# Tuning a minibinder against the flagellar hydrolase FlgJ

FlgJ is a bacterial peptidoglycan hydrolase that opens the cell wall for the assembling flagellum. The target chain, which may be one domain of the protein, is: MLKTKFPVAFICLFFIVTPISAQRLSALTYVKANKDRAIAFMHQFGLPASIILAVAMHESAHGNSKIARHLNNHFGIKGPNRNRRIRSAYKDYESVDESYLDFVHCLQTRPAFQQLFDKYPINDYQSWVKGIARGGYAGSRQWARQVINMIERYHLDELDSIPGQKIMQ

The starting design is an 86-residue minibinder: EVLSKSKAKELAKLVKKALKKKTGKKVKKLTLYIAESDSNTVNEDDKFSLKVSSTAFKRGKIYFGIATVELSSGKSFPVAFKYENE

Computed backbone of the complex, before any changes:
């Protein structure tokens, strides 16, 4: 019987492929696109780059949310919206960099958060995230765990030790 | 230290010149953070992202940074930029 001529064993041995999760690929794509801006904001303002990225990833679904794509709002910040196509309580920005800056300014200027900059070193992301959560940044009790998990899953804490240089002119 | 002091001054002058050309406004003050990058992926949709070629930078190194710009009008804003050596 000649039906067994197909190299079934050969085909089966070569078809084992480990698929990459679409969510993991989306997260890695976001990190690649945004890590350098997060590092720069860290050096300029004294906020861990890991925090900046993890909060952005969490609040924007790795940049894929409607407010991230159409309003440049990566942090879920509420405020004025001048966008004529997307009506939302979320603030619109002219650029992604402006939403990152607004997040940093929120932490620097509000009494609930501003003391964190004196209290914790740049490499203590766990204390920073818990402090931001205690200050009332998000309404969910799981927020701090979810942000910390984001940092640890994608090793974002490694960015917090990357050197940078300030130049004033 | 990513750049020498003289190269850092040269870079700041290039950024100010590019920003004046792009905005039409005189740059009053510039605070620039720069770091070397193994792989530089800057969001090219940002209106104030800059690509600048300079013989002052080593071939094969990519530099990335954010400038906090203050114009003579008093307006202040961030600009992301990437330096590529041609």
């Amino acid at each position: 019987m000649l039906k067994t001529k197909f190299p079934v064993a050969f085909i089966c041995l070569f078809f084992i492929v480990t698929p990459i999760s679409a969510q993991r690929l989306s997260a890695l794509t976001y990190v690649k696109a945004n890590k350098d801006r997060a590092i720069a904001f860290m050096h300029q303002f004294g906020l861990p780059a890991s925090i900046i990225l993890a909060v952005a990833m969490h609040e924007s679904a790795h940049g894929n949310s409607k407010i991230a794509r159409h309003l440049n709002n990566h942090f879920g910040i509420k405020g004025p919206n001048r966008n004529r196509r997307i009506r939302s309580a979320y603030k619109d920005y002219e650029s992604v960099d402006e939403s990152y800056l607004d997040f940093v300014h929120c932490l620097q200027t509000r009494p609930a958060f501003q003391q964190l900059f004196d209290k914790y070193p740049i490499n203590d992301y766990q204390s920073w995230v818990k402090g931001i959560a205690r200050g009332g940044y998000a309404g969910s009790r799981q927020w701090a765990r979810q942000v910390i998990n984001m940092i640890e899953r994608y090793h974002l804490d490694e960015l917090d030790s990357i050197p940078g240089q300030k130049i004033m002119q | 230290e990513v750049l020498s002091k003289s190269k850092a001054k040269e870079l700041a002058k290039l950024v100010k010149k590019a920003l004046k050309k792009k905005t039409g406004k005189k740059v009053k003050k510039l605070t620039l953070y720069i770091a070397e990058s193994d792989s530089n992926t800057v969001n090219e949709d940002d209106k104030f992202s800059l690509k600048v070629s300079s013989t002052a930078f080593k071939r094969g190194k990519i530099y990335f940074g954010i400038a906090t710009v203050e114009l003579s009008s008093g307006k202040s804003f961030p600009v992301a930029f990437k330096y590529e050596n041609e």

The site has two parts. The target's C-terminal segment, from Q165 to Q169, pairs through its backbone with the binder's first strand. Beside it, two target helices present D36, R37, A40, F41, H43 and Q44, along with D97, E98 and L101, to the binder's sheet.

All structures and outcomes here are computed by a model, and none has been measured at the bench. Each trial is compared with the template, the best design up to that point. Mutations are always in the binder.

## 1. E1I

The binder's N-terminal glutamate sits in a loop and only grazes the target's Q165. With isoleucine there, the design comes out behind in the prediction, and the template stands. The model cannot place the variant reliably. An exposed chain end may suit a charged residue better than a hydrophobic one, though so faint a contact explains little.

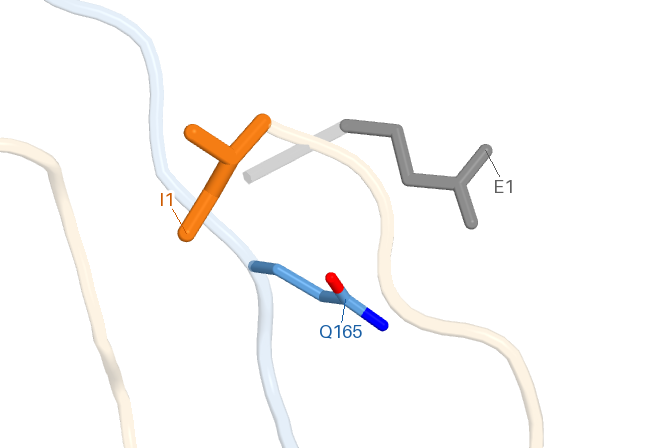
E1I beside the target's Q165, with the old side chain in gray, the new one in orange and target residues in blue. Here and below, any dashes link polar atoms that lie close in one sampled model; some don't hold up in repeat predictions, and the text doesn't count them.

## 2. T31V+P78I

T31, in the binder's first strand, lies against the target's K166, while P78, in the fifth strand, rests on the target's D97, E98 and L101. The pair is favored by the calculation and becomes the template.

V31 keeps K166 and adds M168. I78 leaves the acidic residues and meets F41 and L101. Both new side chains are β-branched, which suits a strand, and both find nonpolar partners. Either could account for the gain, since neither is tested alone.

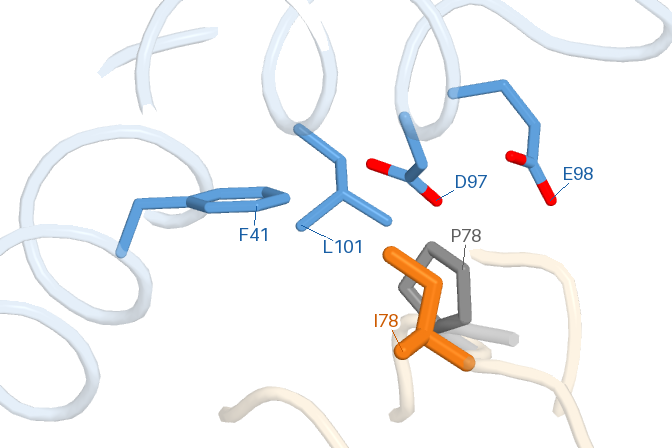
P78I with the target's F41, D97, E98 and L101.

## 3. K9P

K9 belongs to the binder's helix and brushes the target's Q169. The proline variant is far less likely to bind, by the model, and is dropped. No dependable pose emerges. Proline cannot donate a backbone hydrogen bond, so it probably distorts the helix that holds the binder's A8 and A12 against the target's tail.

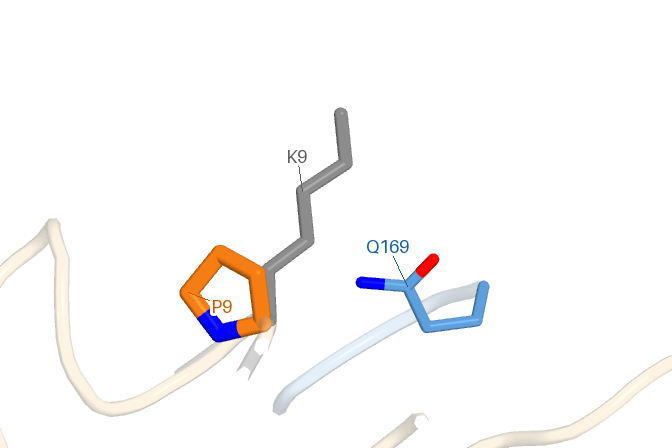
K9P near the target's Q169.

## 4. F64L

F64, in the fourth strand, covers the target's D36 and A40. The calculation strongly disfavors leucine, so phenylalanine stays. The variant's position on the target is uncertain. Leucine is also hydrophobic, but it is smaller and lacks a flat face, which suggests that the ring's size or shape matters.

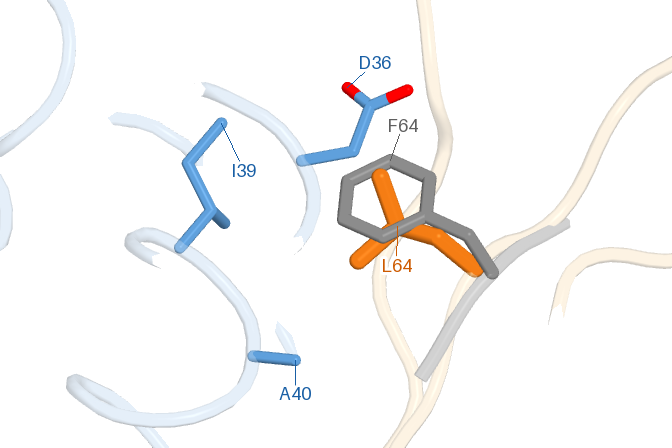
F64L with the target's D36, I39 and A40.

## 5. L3Y

L3, in the N-terminal loop, makes a backbone hydrogen bond to the target's Q165. Tyrosine falls far behind in the prediction and is not kept. The model settles on no clear arrangement. Tyrosine could make the same backbone bond, so the likelier trouble is a bulky ring displacing the loop.

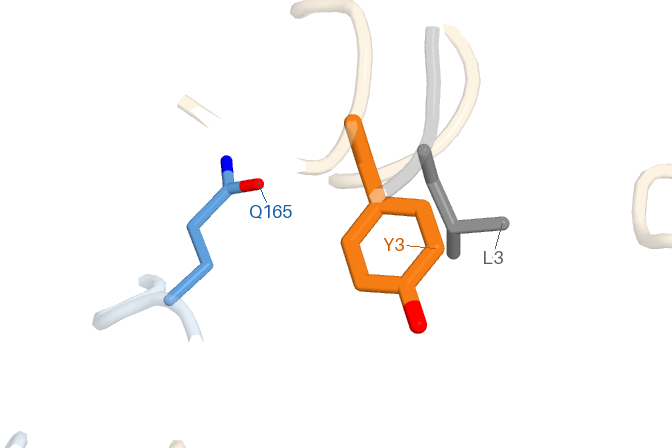
L3Y beside the target's Q165.

## 6. I34W

I34, in the first strand, pairs backbone to backbone with the target's Q165, and its side chain touches Q165 and I167. By the model, the tryptophan variant is much less likely to bind, and the template is unchanged. It has no trustworthy pose. A large indole plausibly crowds the place where the two strands must lie close.

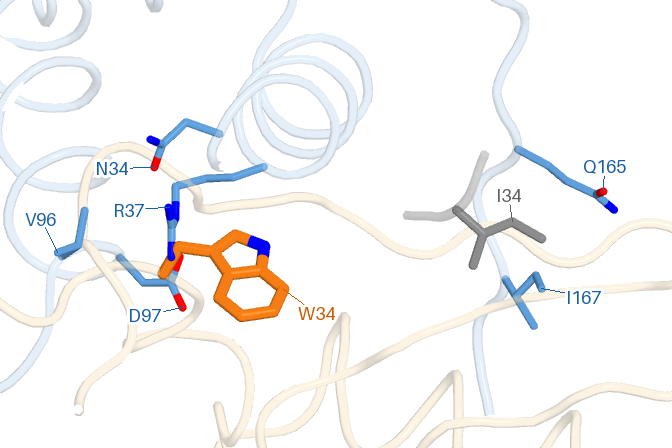
I34W, laid onto the earlier design's pose, with the target's N34, R37, V96, D97, Q165 and I167.

## 7. K47E

K47 lies in a binder loop and makes no lasting contact with the target. The charge reversal is disfavored by the calculation and set aside. E47 just reaches the target's E94. Repulsion between the two carboxylates may contribute, although the contact is marginal.

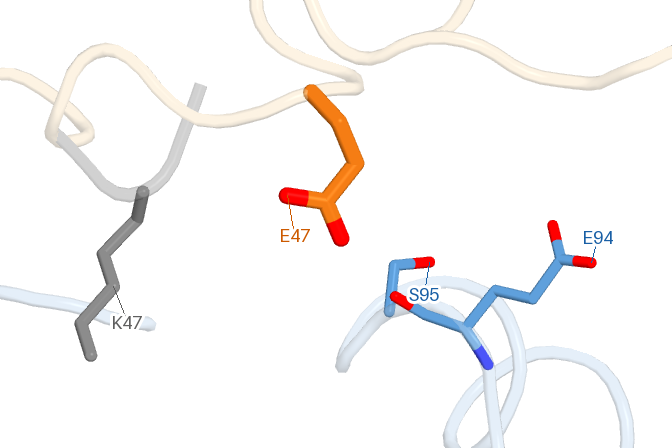
K47E near the target's E94 and S95, with the old binder laid onto the new pose.

## 8. K82S

K82, in the fifth strand, has no regular partner on the target. Serine comes out ahead in the prediction and joins T31V+P78I in the template. S82 has no such partner either, so the contacts do not explain the gain.

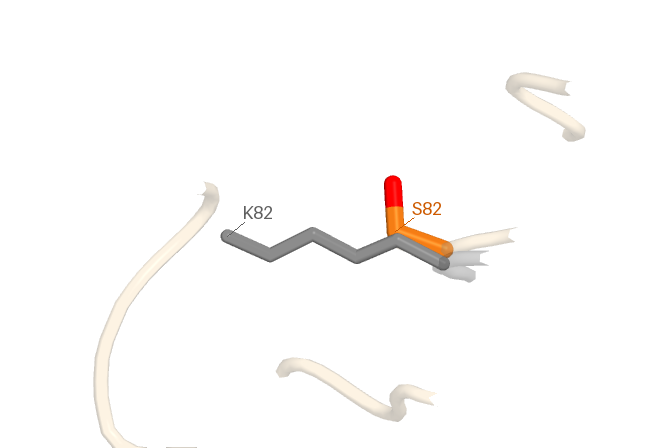
K82S, with no target residue close enough to be drawn.

## 9. A56S

A56, in the third strand, makes no persistent contact with the target. Adding a hydroxyl leaves the design far less likely to bind, by the model, and alanine is retained. S56 also stays clear of the target. The interface offers no explanation, and an effect on the binder's own fold is only a possibility.

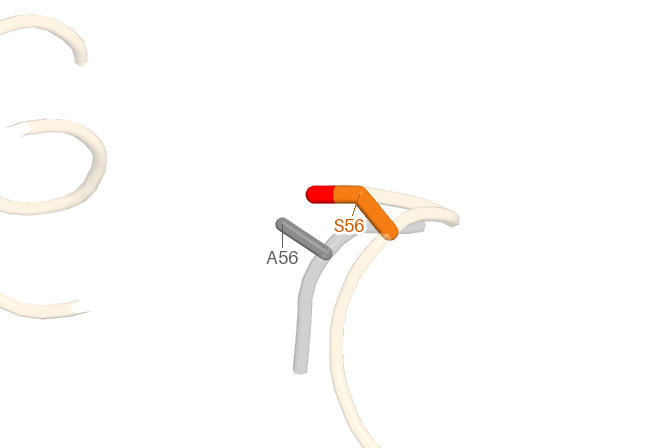
A56S, with no target residue within drawing range.

## 10. E1I

In the present template, the binder's E1 rests against the target's Q165. On this background isoleucine is strongly disfavored by the calculation, and glutamate remains. As in trial 1, the variant cannot be placed with confidence. The repeat supports the idea that this chain end prefers a polar side chain.

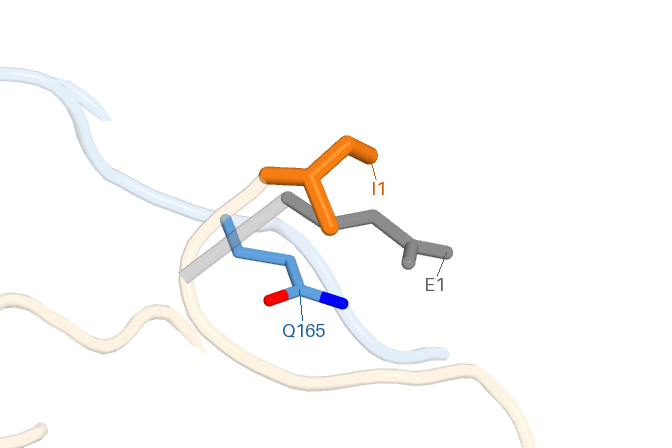
E1I on the updated template, beside the target's Q165.

## 11. R59I

R59, in the third strand, holds no steady contact with the target. Isoleucine puts the design far ahead in the prediction, and it becomes the template.

The binder shifts, and I59 settles against the target's H105, Q108 and T109. The binder's K16 now touches Q169 and hydrogen bonds to its backbone, and A35 meets the target's D36. In exchange, V2 loses its packing against G164 and Q165, and I34 its packing against Q165. A compact hydrocarbon can cover the histidine ring and the nonpolar parts of glutamine and threonine without burying a charge, which probably favors the new pose.

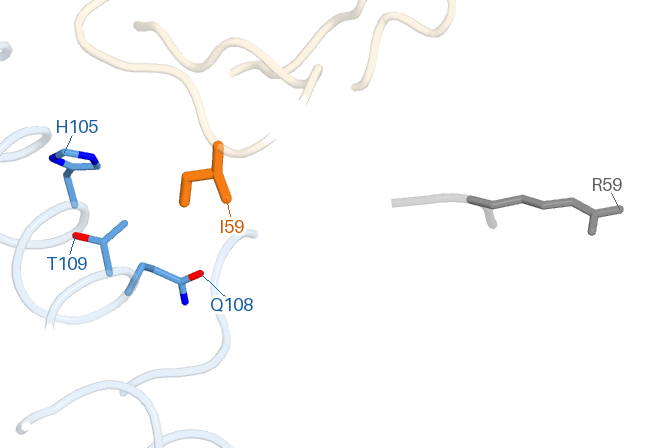
R59I with the target's H105, Q108 and T109, the old binder laid onto the new pose.

## 12. I59K

The binder's I59 sits on the target's H105, Q108 and T109. Lysine is heavily disfavored by the calculation, so isoleucine stays.

K59 finds no stable partner, and the pose moves again. V2 and I34 recover their earlier packing, while K16 loses its hydrogen bond to Q169 and A35 leaves the target's D36 and I39. Arginine and lysine both fail to engage this patch, which suggests that it suits a nonpolar side chain better than a long, charged one.

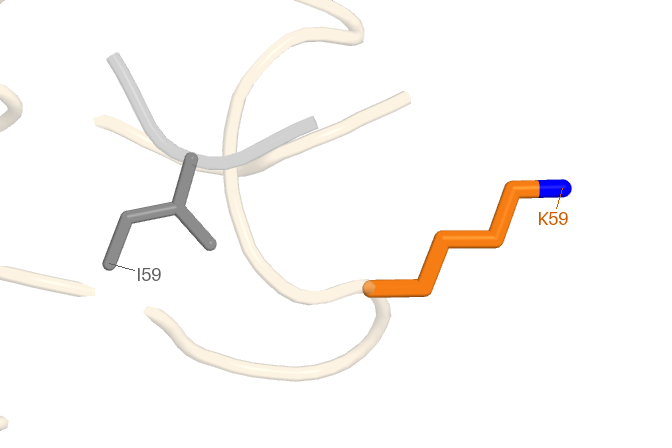
I59K, with the old binder laid onto the new pose and no target residue near enough to be drawn.

## 13. K16T+I78E

K16, in the binder's helix, touches the target's Q169 and bonds to its backbone. I78, in the current pose, lies against the target's R37. The double mutant comes out far behind in the prediction and is discarded.

T16 loses hold of the target, whereas E78 forms a salt bridge with R37 and a hydrogen bond to its backbone. Elsewhere, V2 loses its backbone bond to Q165, and the binder's D38 comes close to the like-charged D36 of the target. The salt bridge evidently does not offset the costs, but the blame cannot be assigned to either mutation.

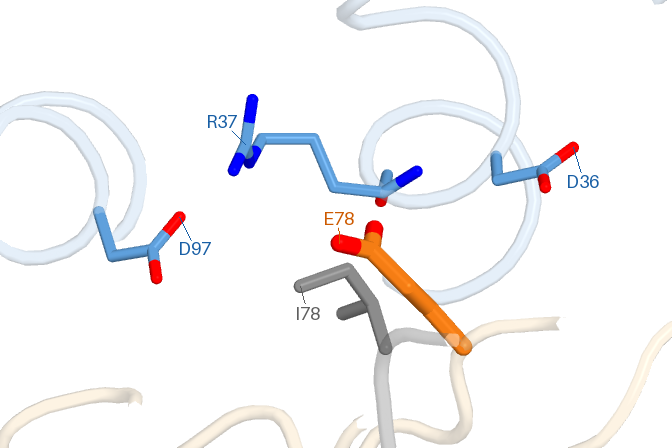
I78E with the target's D36, R37 and D97.

## 14. F57M

F57, in the third strand, nestles against the target's F45, L101 and H105. Methionine comes out about level in the prediction, and the template is kept. M57 has the same partners, while the binder's S54 gains contact with E98 and F64 with Q44. Hydrophobic bulk seems to matter more here than aromaticity.

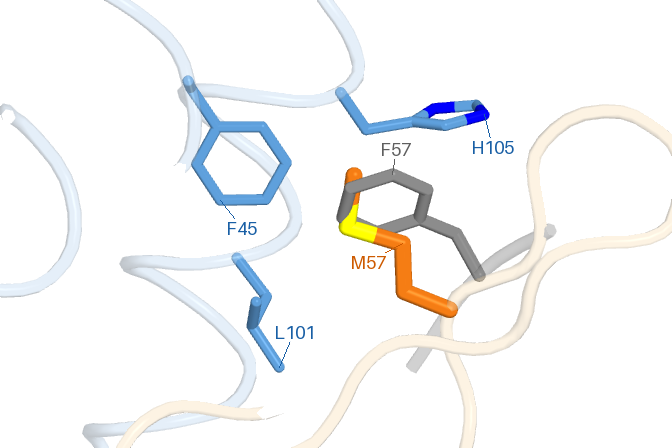
F57M with the target's F45, L101 and H105.

## 15. E1D+F81T

The binder's E1 touches the target's Q165, and F81, in the fifth strand, makes a backbone hydrogen bond to the target's Q44. The calculation finds little to choose between variant and template, so neither mutation is carried forward. Both contacts survive, and the binder's A80 gains the target's A40. Aspartate preserves the charge, and a backbone bond need not depend on the ring, which may explain the tolerance.

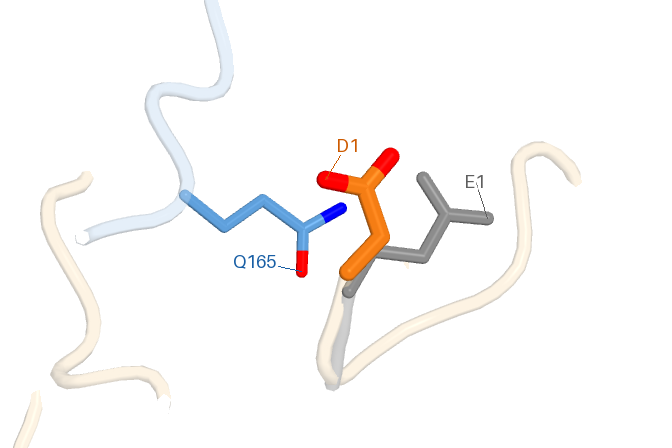
E1D beside the target's Q165.

## 16. E1D+Y33F

E1 lies against the target's Q165, and Y33, in the first strand, against H43, Q44 and K166. The variant is about as likely to bind as the template, by the model, and does not replace it. D1 and F33 keep the same partners. The ring, rather than the hydroxyl, appears to do the work at position 33.

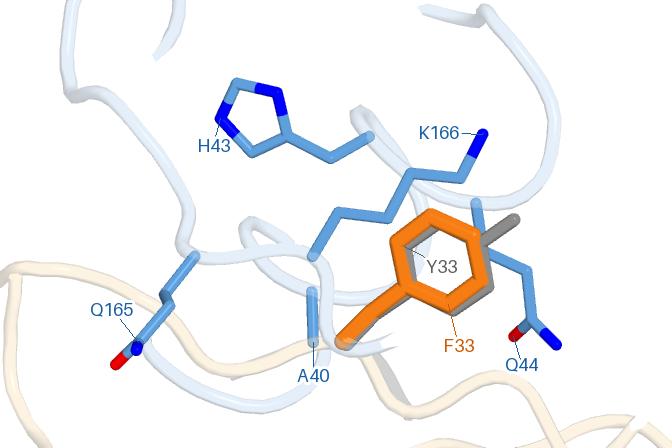
Y33F with the target's A40, H43, Q44, Q165 and K166.

## 17. A12Y

A12, in the binder's helix, contacts the target's Q169. Tyrosine is neither favored nor disfavored to any clear degree by the calculation, and alanine stays. Y12 spreads across I167, M168 and Q169, but the binder's K16 and L30 lose their hydrogen bonds to Q169. The added packing and the lost bonds may roughly cancel.

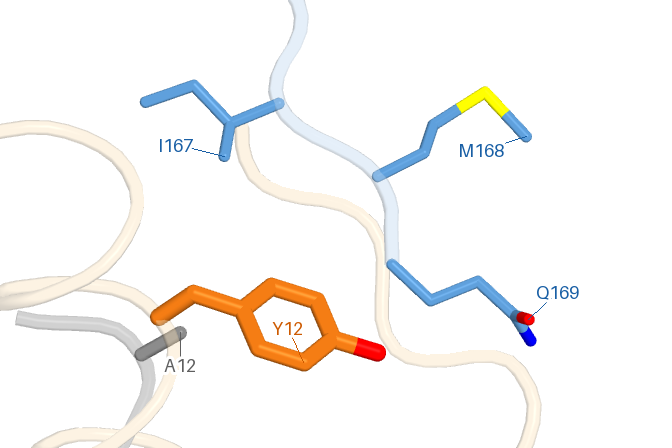
A12Y with the target's I167, M168 and Q169.

## The final design

The best design carries T31V+R59I+P78I+K82S. It comes out far ahead of the start in the prediction, with a confidently modelled interface.

Its sequence is: EVLSKSKAKELAKLVKKALKKKTGKKVKKLVLYIAESDSNTVNEDDKFSLKVSSTAFKIGKIYFGIATVELSSGKSFIVAFSYENE

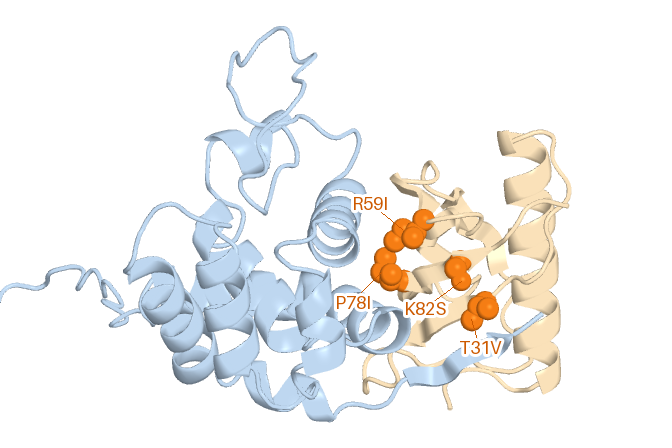
The final complex, with the target in pale blue, the binder in pale orange and the side chains that differ from the start as orange spheres.

## What this target wants from a binder

The predictions favor a binder that pairs with the target's tail while covering the neighboring helices. The binder's L30, L32 and I34 make backbone bonds to Q169, I167 and Q165, supported by K16 and the N-terminal loop. Valine at 31 and an aromatic ring at 33 fit along this strand.

Against the helices, the calculation favors mainly nonpolar side chains. The clearest case is isoleucine at binder position 59, on the target's H105, Q108 and T109. Phenylalanine or methionine serves at 57, against F45, L101 and H105. The final design also sets F64 on F45, I66 on F41 and L101, and I78 on R37, while the binder's S37 and S39 hydrogen bond to the target's D36. Alanine at 56 and serine at 82 are preferred for reasons the contacts leave open.

The predictions argue against a positive charge at 59, large rings at 3 or 34, leucine at 64, proline at 9, glutamate at 47 and isoleucine in place of the acidic first residue. A new salt bridge or extra packing brings no predicted gain in the variants that also lose hydrogen bonds to the target's tail.